Interviewer: The target is the replication restart protein PriB: MNTLELSARVLECGAMRHTPAGLPALELLLVHESEVVEAGHPRRVELTISAVALGDLALLLADTPLGTEMQVQGFLAPARKDSVKVKLHLQQARRIAGSMGRDPLVG

The starting binder is a nanobody: QVKLQQSGGGLVQPGGSLRLSCAASESIGSINIMGWYRQAPGNQRELVATITYSGRTDYADSVKGRFTISRDNAKNTVYLQMNNLEPGDTAVYYCNLKLYEDLVLYGEYWGQGTQVTVSS

Structure prediction before any mutation:
Amino acid sequence: MNTLELSARVLECGAMRHTPAGLPALELLLVHESEVVEAGHPRRVELTISAVALGDLALLLADTPLGTEMQVQGFLAPARKDSVKVKLHLQQARRIAGSMGRDPLVG
Amino acid sequence: QVKLQQSGGGLVQPGGSLRLSCAASESIGSINIMGWYRQAPGNQRELVATITYSGRTDYADSVKGRFTISRDNAKNTVYLQMNNLEPGDTAVYYCNLKLYEDLVLYGEYWGQGTQVTVSS
Repeated sequence: MNTLELSARVLECGAMRHTPAGLPALELLLVHESEVVEAGHPRRVELTISAVALGDLALLLADTPLGTEMQVQGFLAPARKDSVKVKLHLQQARRIAGSMGRDPLVG
Repeated sequence: QVKLQQSGGGLVQPGGSLRLSCAASESIGSINIMGWYRQAPGNQRELVATITYSGRTDYADSVKGRFTISRDNAKNTVYLQMNNLEPGDTAVYYCNLKLYEDLVLYGEYWGQGTQVTVSS
């Protein structure tokens, strides 16, 4: 199993590119902030992670404002063959509506 | 239930032009992707072009510079202007609509298909 779920917001959005297979590809930099319990103690976590989206998700994210908060799901892979650095390959994203959850008709 | 009605297509000589249209049967909201795909005999269906509600476009390399996708959001209609047609463009063309809410796909619809034939 290689599945990651993460709450994040888009910090940076790269230019749209295409894979060798012709799919749209979008490089992203995501920021996550949370509080978790580790060994019985609360800990704040702040991290930045490189991500990539392909296909329609890339098109949708390119139209999404920077700083939009999302719940993302995907898998981790090396940034390139044999690298210890990783990239999150996005498979799904859901915009987290503000605390009030308003205005689903905004285009 | 959204239905997609395609129009246009037909037989044209190499170098000619055609314009395809695809209208949704009802209002489709503001978060969607419309597009055109094509399938030639013996091949897999392939992406030709897509356009987001805001007008961001994407094209297959094989059609860049020759095809233009556009949309009229008031009419819920997408168009494909095809110029400098080549025999390799011969295929059945399908309109596609994908509907999203909060970035999550909740509906996908296909048009009935229309034949485009480019012959010398």

Where do they meet?

Designer: Numbering each chain sequentially, the site includes the target's helical D56, L57, L59, L60, L61 and A62, loop residue D63, and strand residues H18, P24 and Q91 to R95. All structures and outcomes here are computed predictions, with no assay behind them.

Interviewer: What do T50G and E101D do together in the binder?

Designer: That variant is predicted to bind more tightly and becomes the best design so far. In CDR2, T50 only grazes the target's L59, and G50 has no steady contact. Neither does CDR3 position 101, before or after. Elsewhere, the binder's Y100 gains a hydrogen bond to the target's D56, while other contacts come and go. Neither substitution can be credited from this alone.

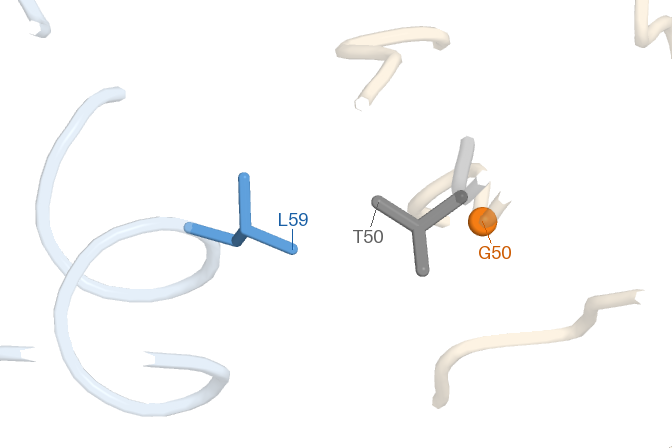
T50G near the target's L59, with the old side chain gray, the new one orange and target residues blue. These views use one predicted model apiece and draw its polar contacts as dashes; a bond that most other predictions lack is treated as absent in the text.

Interviewer: And G50T, restoring the threonine?

Designer: Predicted binding is about the same, so G50 stays. Threonine again just brushes the target's L59. This suggests that the earlier gain owes more to E101D, though no direct contact explains it.

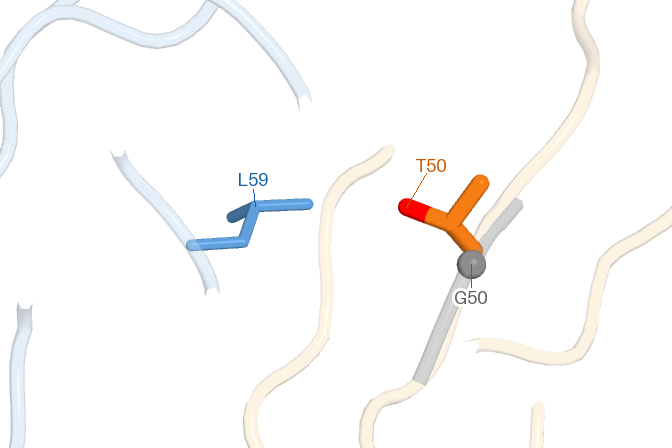
G50T beside the target's L59.

Interviewer: What about D58G in CDR2?

Designer: It is computed to be strongly unfavorable. The binder's D58 hydrogen-bonds to the target's H18 and rests against its P24 and L59. With glycine, no reliable binding arrangement emerges, plausibly because there is no side chain to make those contacts.

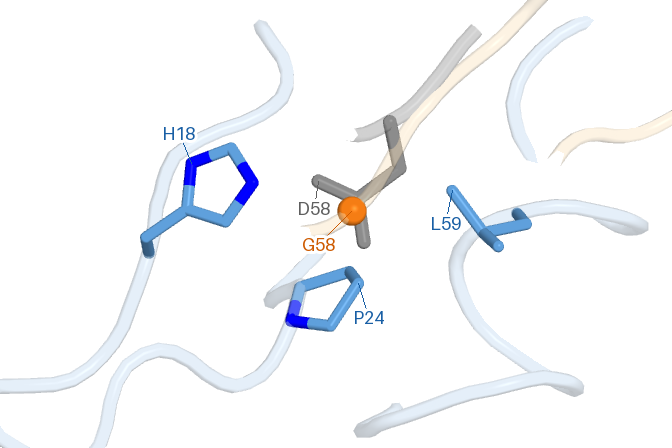
D58G with the target's H18, P24 and L59.

Interviewer: How does Y100R fare in CDR3?

Designer: The variant is predicted to bind much more weakly. Tyrosine hydrogen-bonds to the target's D56 and lies against its L60, whereas the arginine variant has no trustworthy pose. Arginine could in principle pair with that aspartate, but a flexible, charged chain probably covers the leucine less well than an aromatic ring.

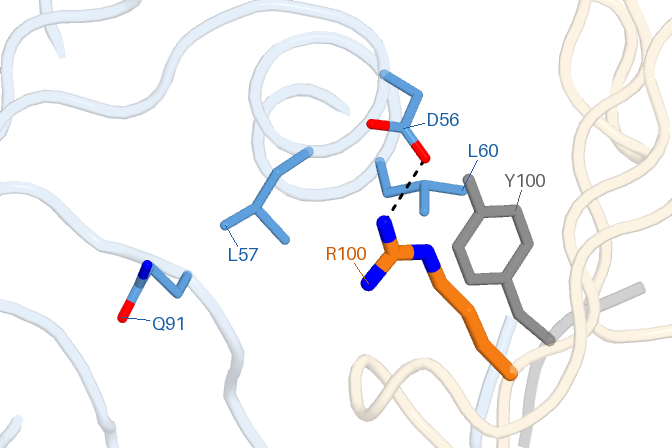
Y100R with the target's D56, L57, L60 and Q91.

Interviewer: What happens with S54N in CDR2?

Designer: This substitution is computed to be favorable and is carried forward. Serine and asparagine both hydrogen-bond to the target's D63, and the binder's neighboring Y53 now settles against the target's L60. The longer amide may keep the polar contact while letting the loop sit better.

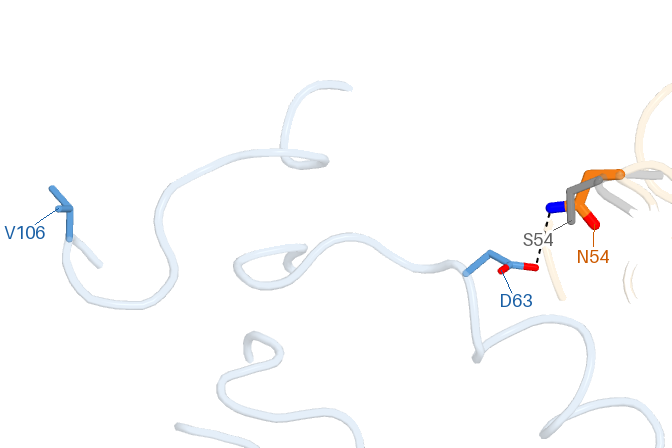
S54N with the target's D63 and V106.

Interviewer: And I31L in CDR1?

Designer: It is predicted to bind far more weakly than the best design so far. Isoleucine lightly touches the target's L60 and R95, and leucine only L60. Such faint contacts hardly explain the size of the loss. However, the binder's Y53 also leaves L60, and its N54 and D102 each lose a hydrogen bond, so the altered branching may unsettle neighboring loops.

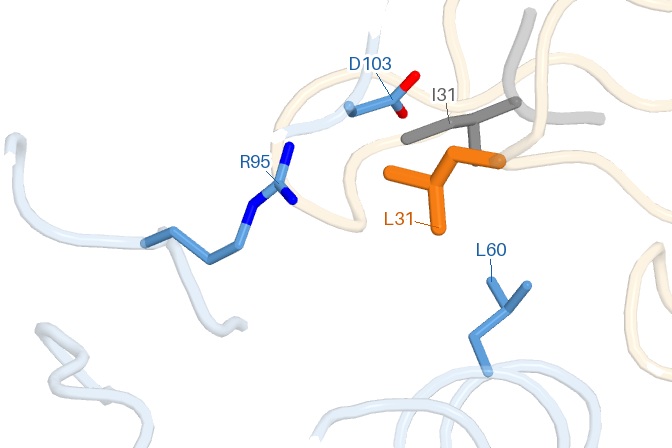
I31L with the target's L60, R95 and D103.

Interviewer: What about Y100H with D102V?

Designer: The pair is computed to be highly unfavorable. No dependable pose remains. It gives up the binder's tyrosine at the target's D56 and L60, along with an aspartate that forms a salt bridge with the target's R95 and hydrogen-bonds to its backbone. Histidine offers a smaller ring and valine has no charge, so either could be responsible.

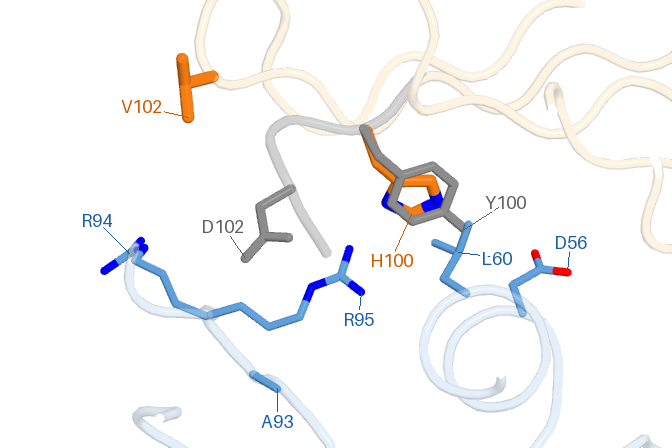
Y100H and D102V laid onto the earlier design's pose, with the target's D56, L60, A93, R94 and R95.

Interviewer: How about T52V and N54L in CDR2?

Designer: That variant is predicted to bind more weakly. Valine sits against the target's L59 as threonine does, but leucine barely reaches the target's D63 and cannot hydrogen-bond through its side chain. The binder's Y53 and R56 also lose packing. The missing bond is a plausible cause, although the substitutions are not separated.

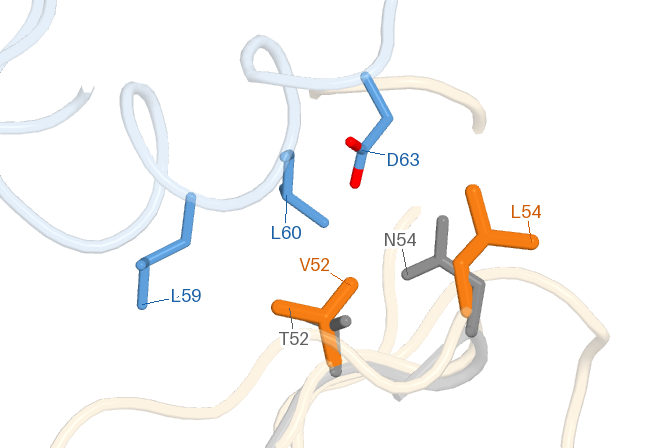
T52V and N54L with the target's L59, L60 and D63.

Interviewer: What do R56K and D58N do?

Designer: Together they are computed to be unfavorable. The binder's K56 keeps the salt bridge to the target's D63 and the contact with A62, but loses arginine's packing against L59. Its N58 preserves aspartate's contacts, including the bond to the target's H18. The lost packing or the missing negative charge might matter, but the contacts change too little to say.

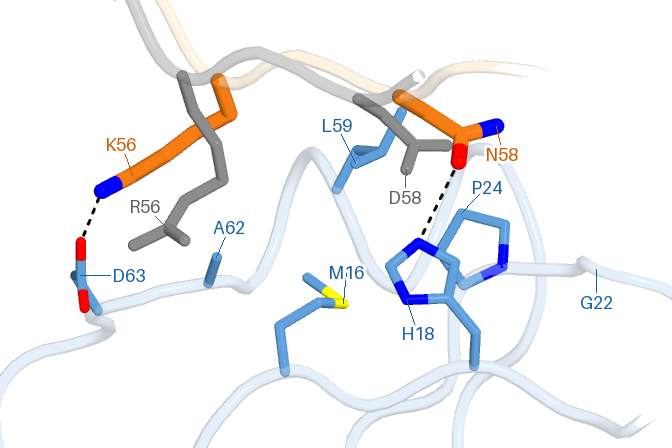
R56K and D58N with target residues including H18, P24, L59, A62 and D63.

Interviewer: And Y100L with L103F in CDR3?

Designer: The prediction is for much weaker binding. The binder's L103 normally nestles among the target's L57, L60, L61, A93 and R95, but this variant has no credible pose. Phenylalanine may crowd that pocket, or leucine may be a poor replacement for the tyrosine at the target's D56 and L60. Staying hydrophobic is apparently not enough.

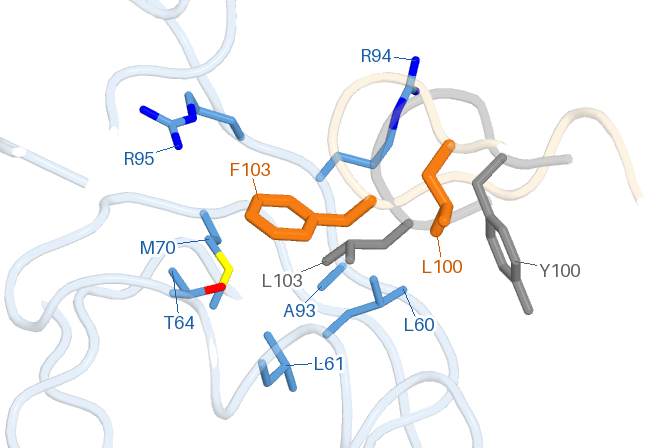
Y100L and L103F with target residues including L60, L61, M70, A93 and R95.

Interviewer: What about I31T and T52A?

Designer: This combination is predicted to bind more weakly. The binder's T31 only skims the target's L60, and A52 trades threonine's packing on the target's L59 for glancing contacts. The binder's N54 gains a bond to the L59 backbone, but its D58 loses the one to H18. The smaller side chains probably fit the helix more loosely.

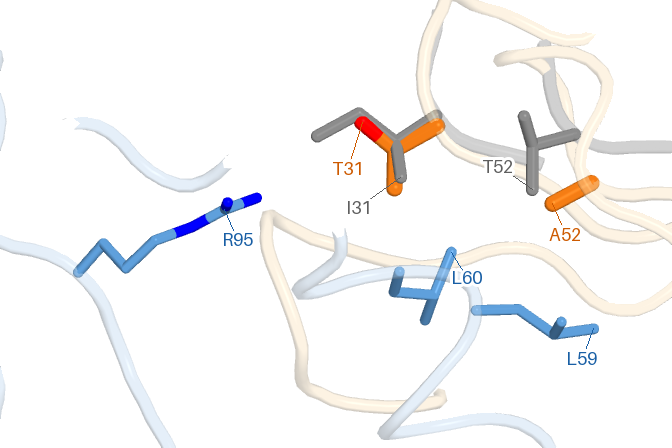
I31T and T52A with the target's L59, L60 and R95.

Interviewer: How does D58N fare alongside D102Q?

Designer: The variant is computed to be very unfavorable. The binder's N58 again keeps its contacts. Q102 holds the target's R95 through packing and a backbone-to-backbone hydrogen bond, but the salt bridge disappears. The pose shifts, and the binder's Y53 and L103 lose contact with the target's L60 and L61, respectively. Charge at 102 may be important, though both substitutions remove an acid.

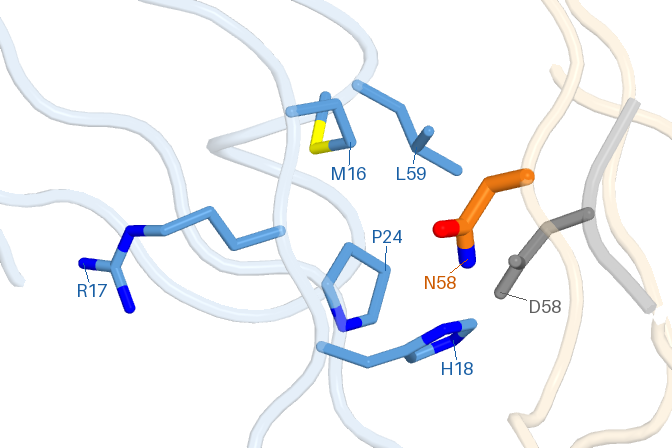
D58N with the target's M16, R17, H18, P24 and L59.

Interviewer: And R56Y with D102L?

Designer: Binding is predicted to be far weaker. The binder's Y56 lies against the target's A62 and D63, while L102 touches the target's R94, R95 and A97 and bonds backbone to backbone with R95. Both salt bridges, to D63 and R95, are gone. Packing seems a poor exchange for charge pairing here, though the blame cannot be divided.

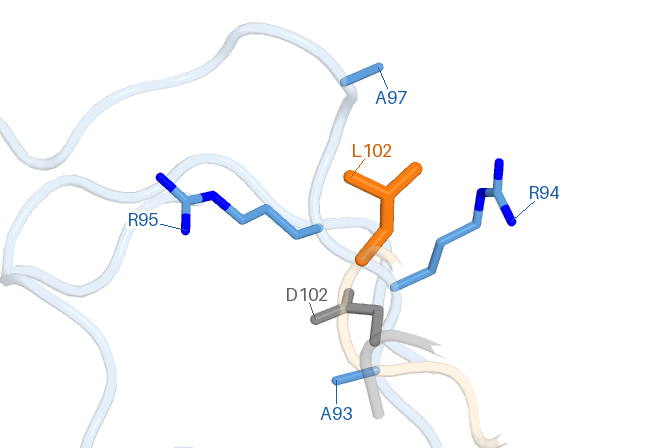
D102L with the target's A93, R94, R95 and A97.

Interviewer: What happens with I33V and Y100W?

Designer: The variant is predicted to bind more tightly, making it the best design so far. In CDR1, valine keeps isoleucine's contacts with the target's D56 and L60. Tryptophan gives up tyrosine's hydrogen bond but spans the target's D56, L57 and L60. The binder's I31 and T52 now press against L60, and its L103 gains a backbone hydrogen bond with the target's A93. Broad aromatic coverage may matter more than the lost bond, and valine may make room, but neither substitution appears alone.

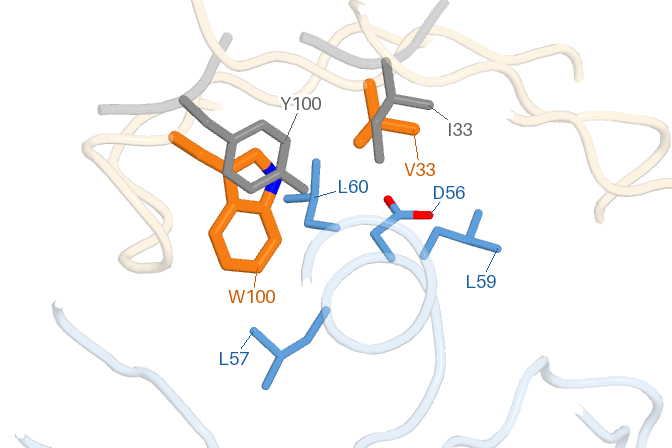
I33V and Y100W with the target's D56, L57, L59 and L60.

Interviewer: What about D58Y on that background?

Designer: It is computed to be unfavorable. Tyrosine keeps the packing against the target's P24 and L59 and hydrogen-bonds to the target's D56, but loses H18. As with glycine, this suggests that a short polar side chain reaching the histidine suits the position better.

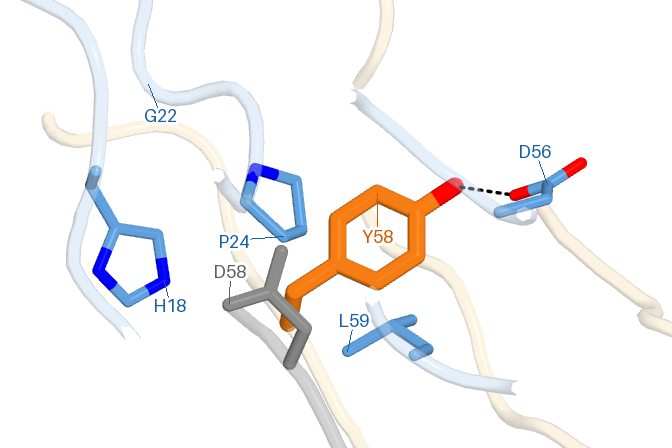
D58Y with the target's H18, G22, P24, D56 and L59.

Interviewer: And D102W with L103I?

Designer: That pair is predicted to bind much more weakly. No convincing pose is found. Tryptophan removes the charge that pairs with the target's R95, and isoleucine branches closer to the backbone, which may spoil leucine's fit among the target's L57, L60, L61 and A93. Either could account for the result.

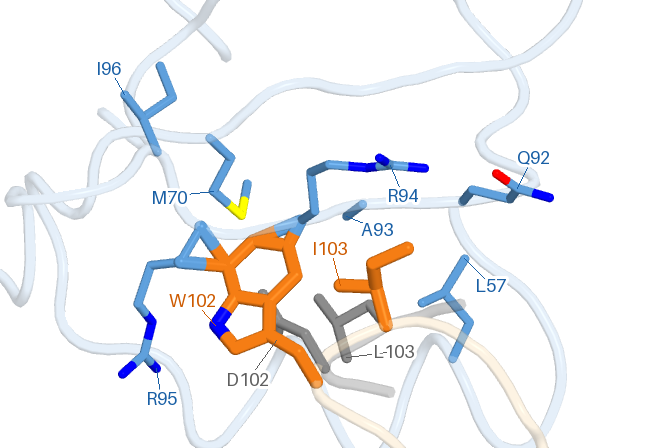
D102W and L103I with target residues including L57, M70, A93, R94 and R95.

Interviewer: Which design comes out best overall?

Designer: The one carrying I33V, T50G, S54N, Y100W and E101D, which is predicted to bind far more tightly than the start, with a confidently modelled interface. Its sequence is: QVKLQQSGGGLVQPGGSLRLSCAASESIGSINVMGWYRQAPGNQRELVAGITYNGRTDYADSVKGRFTISRDNAKNTVYLQMNNLEPGDTAVYYCNLKLWDDLVLYGEYWGQGTQVTVSS

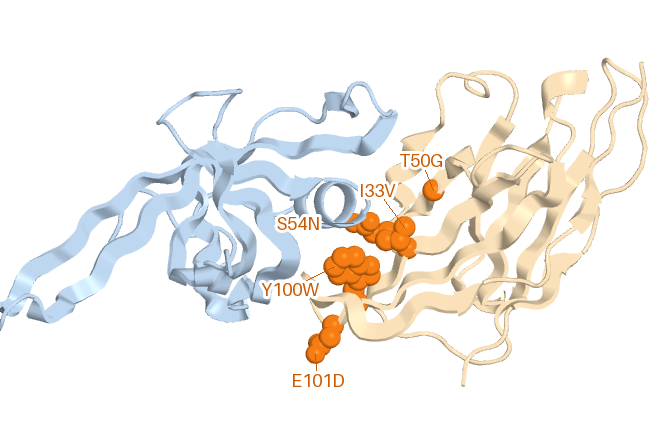
The whole final complex, with the target pale blue, the binder pale orange and side chains that differ from the start as orange spheres.

Interviewer: So what does this target want from a binder?

Designer: The predictions favor close hydrophobic packing on the target's helix around L60. The binder supplies it with a large aromatic at 100, leucine at 103, and I31, V33, T52 and Y53 around them, while its V104 rests on the target's Q92 and R94.

Around that core, they favor matched polar partners. The binder's D102 pairs with the target's R95, and in the final model its D101 pairs with R94. Its K98 meets the target's D56, its N54 and R56 hold the target's D63, and its D58 bonds to the target's H18.

On the binder, they argue against glycine or tyrosine at 58, arginine at 100 and leucine at 31. Removing the charge at 102, reshaping 103 or making 54 nonpolar also looks risky, though that evidence comes only from paired substitutions.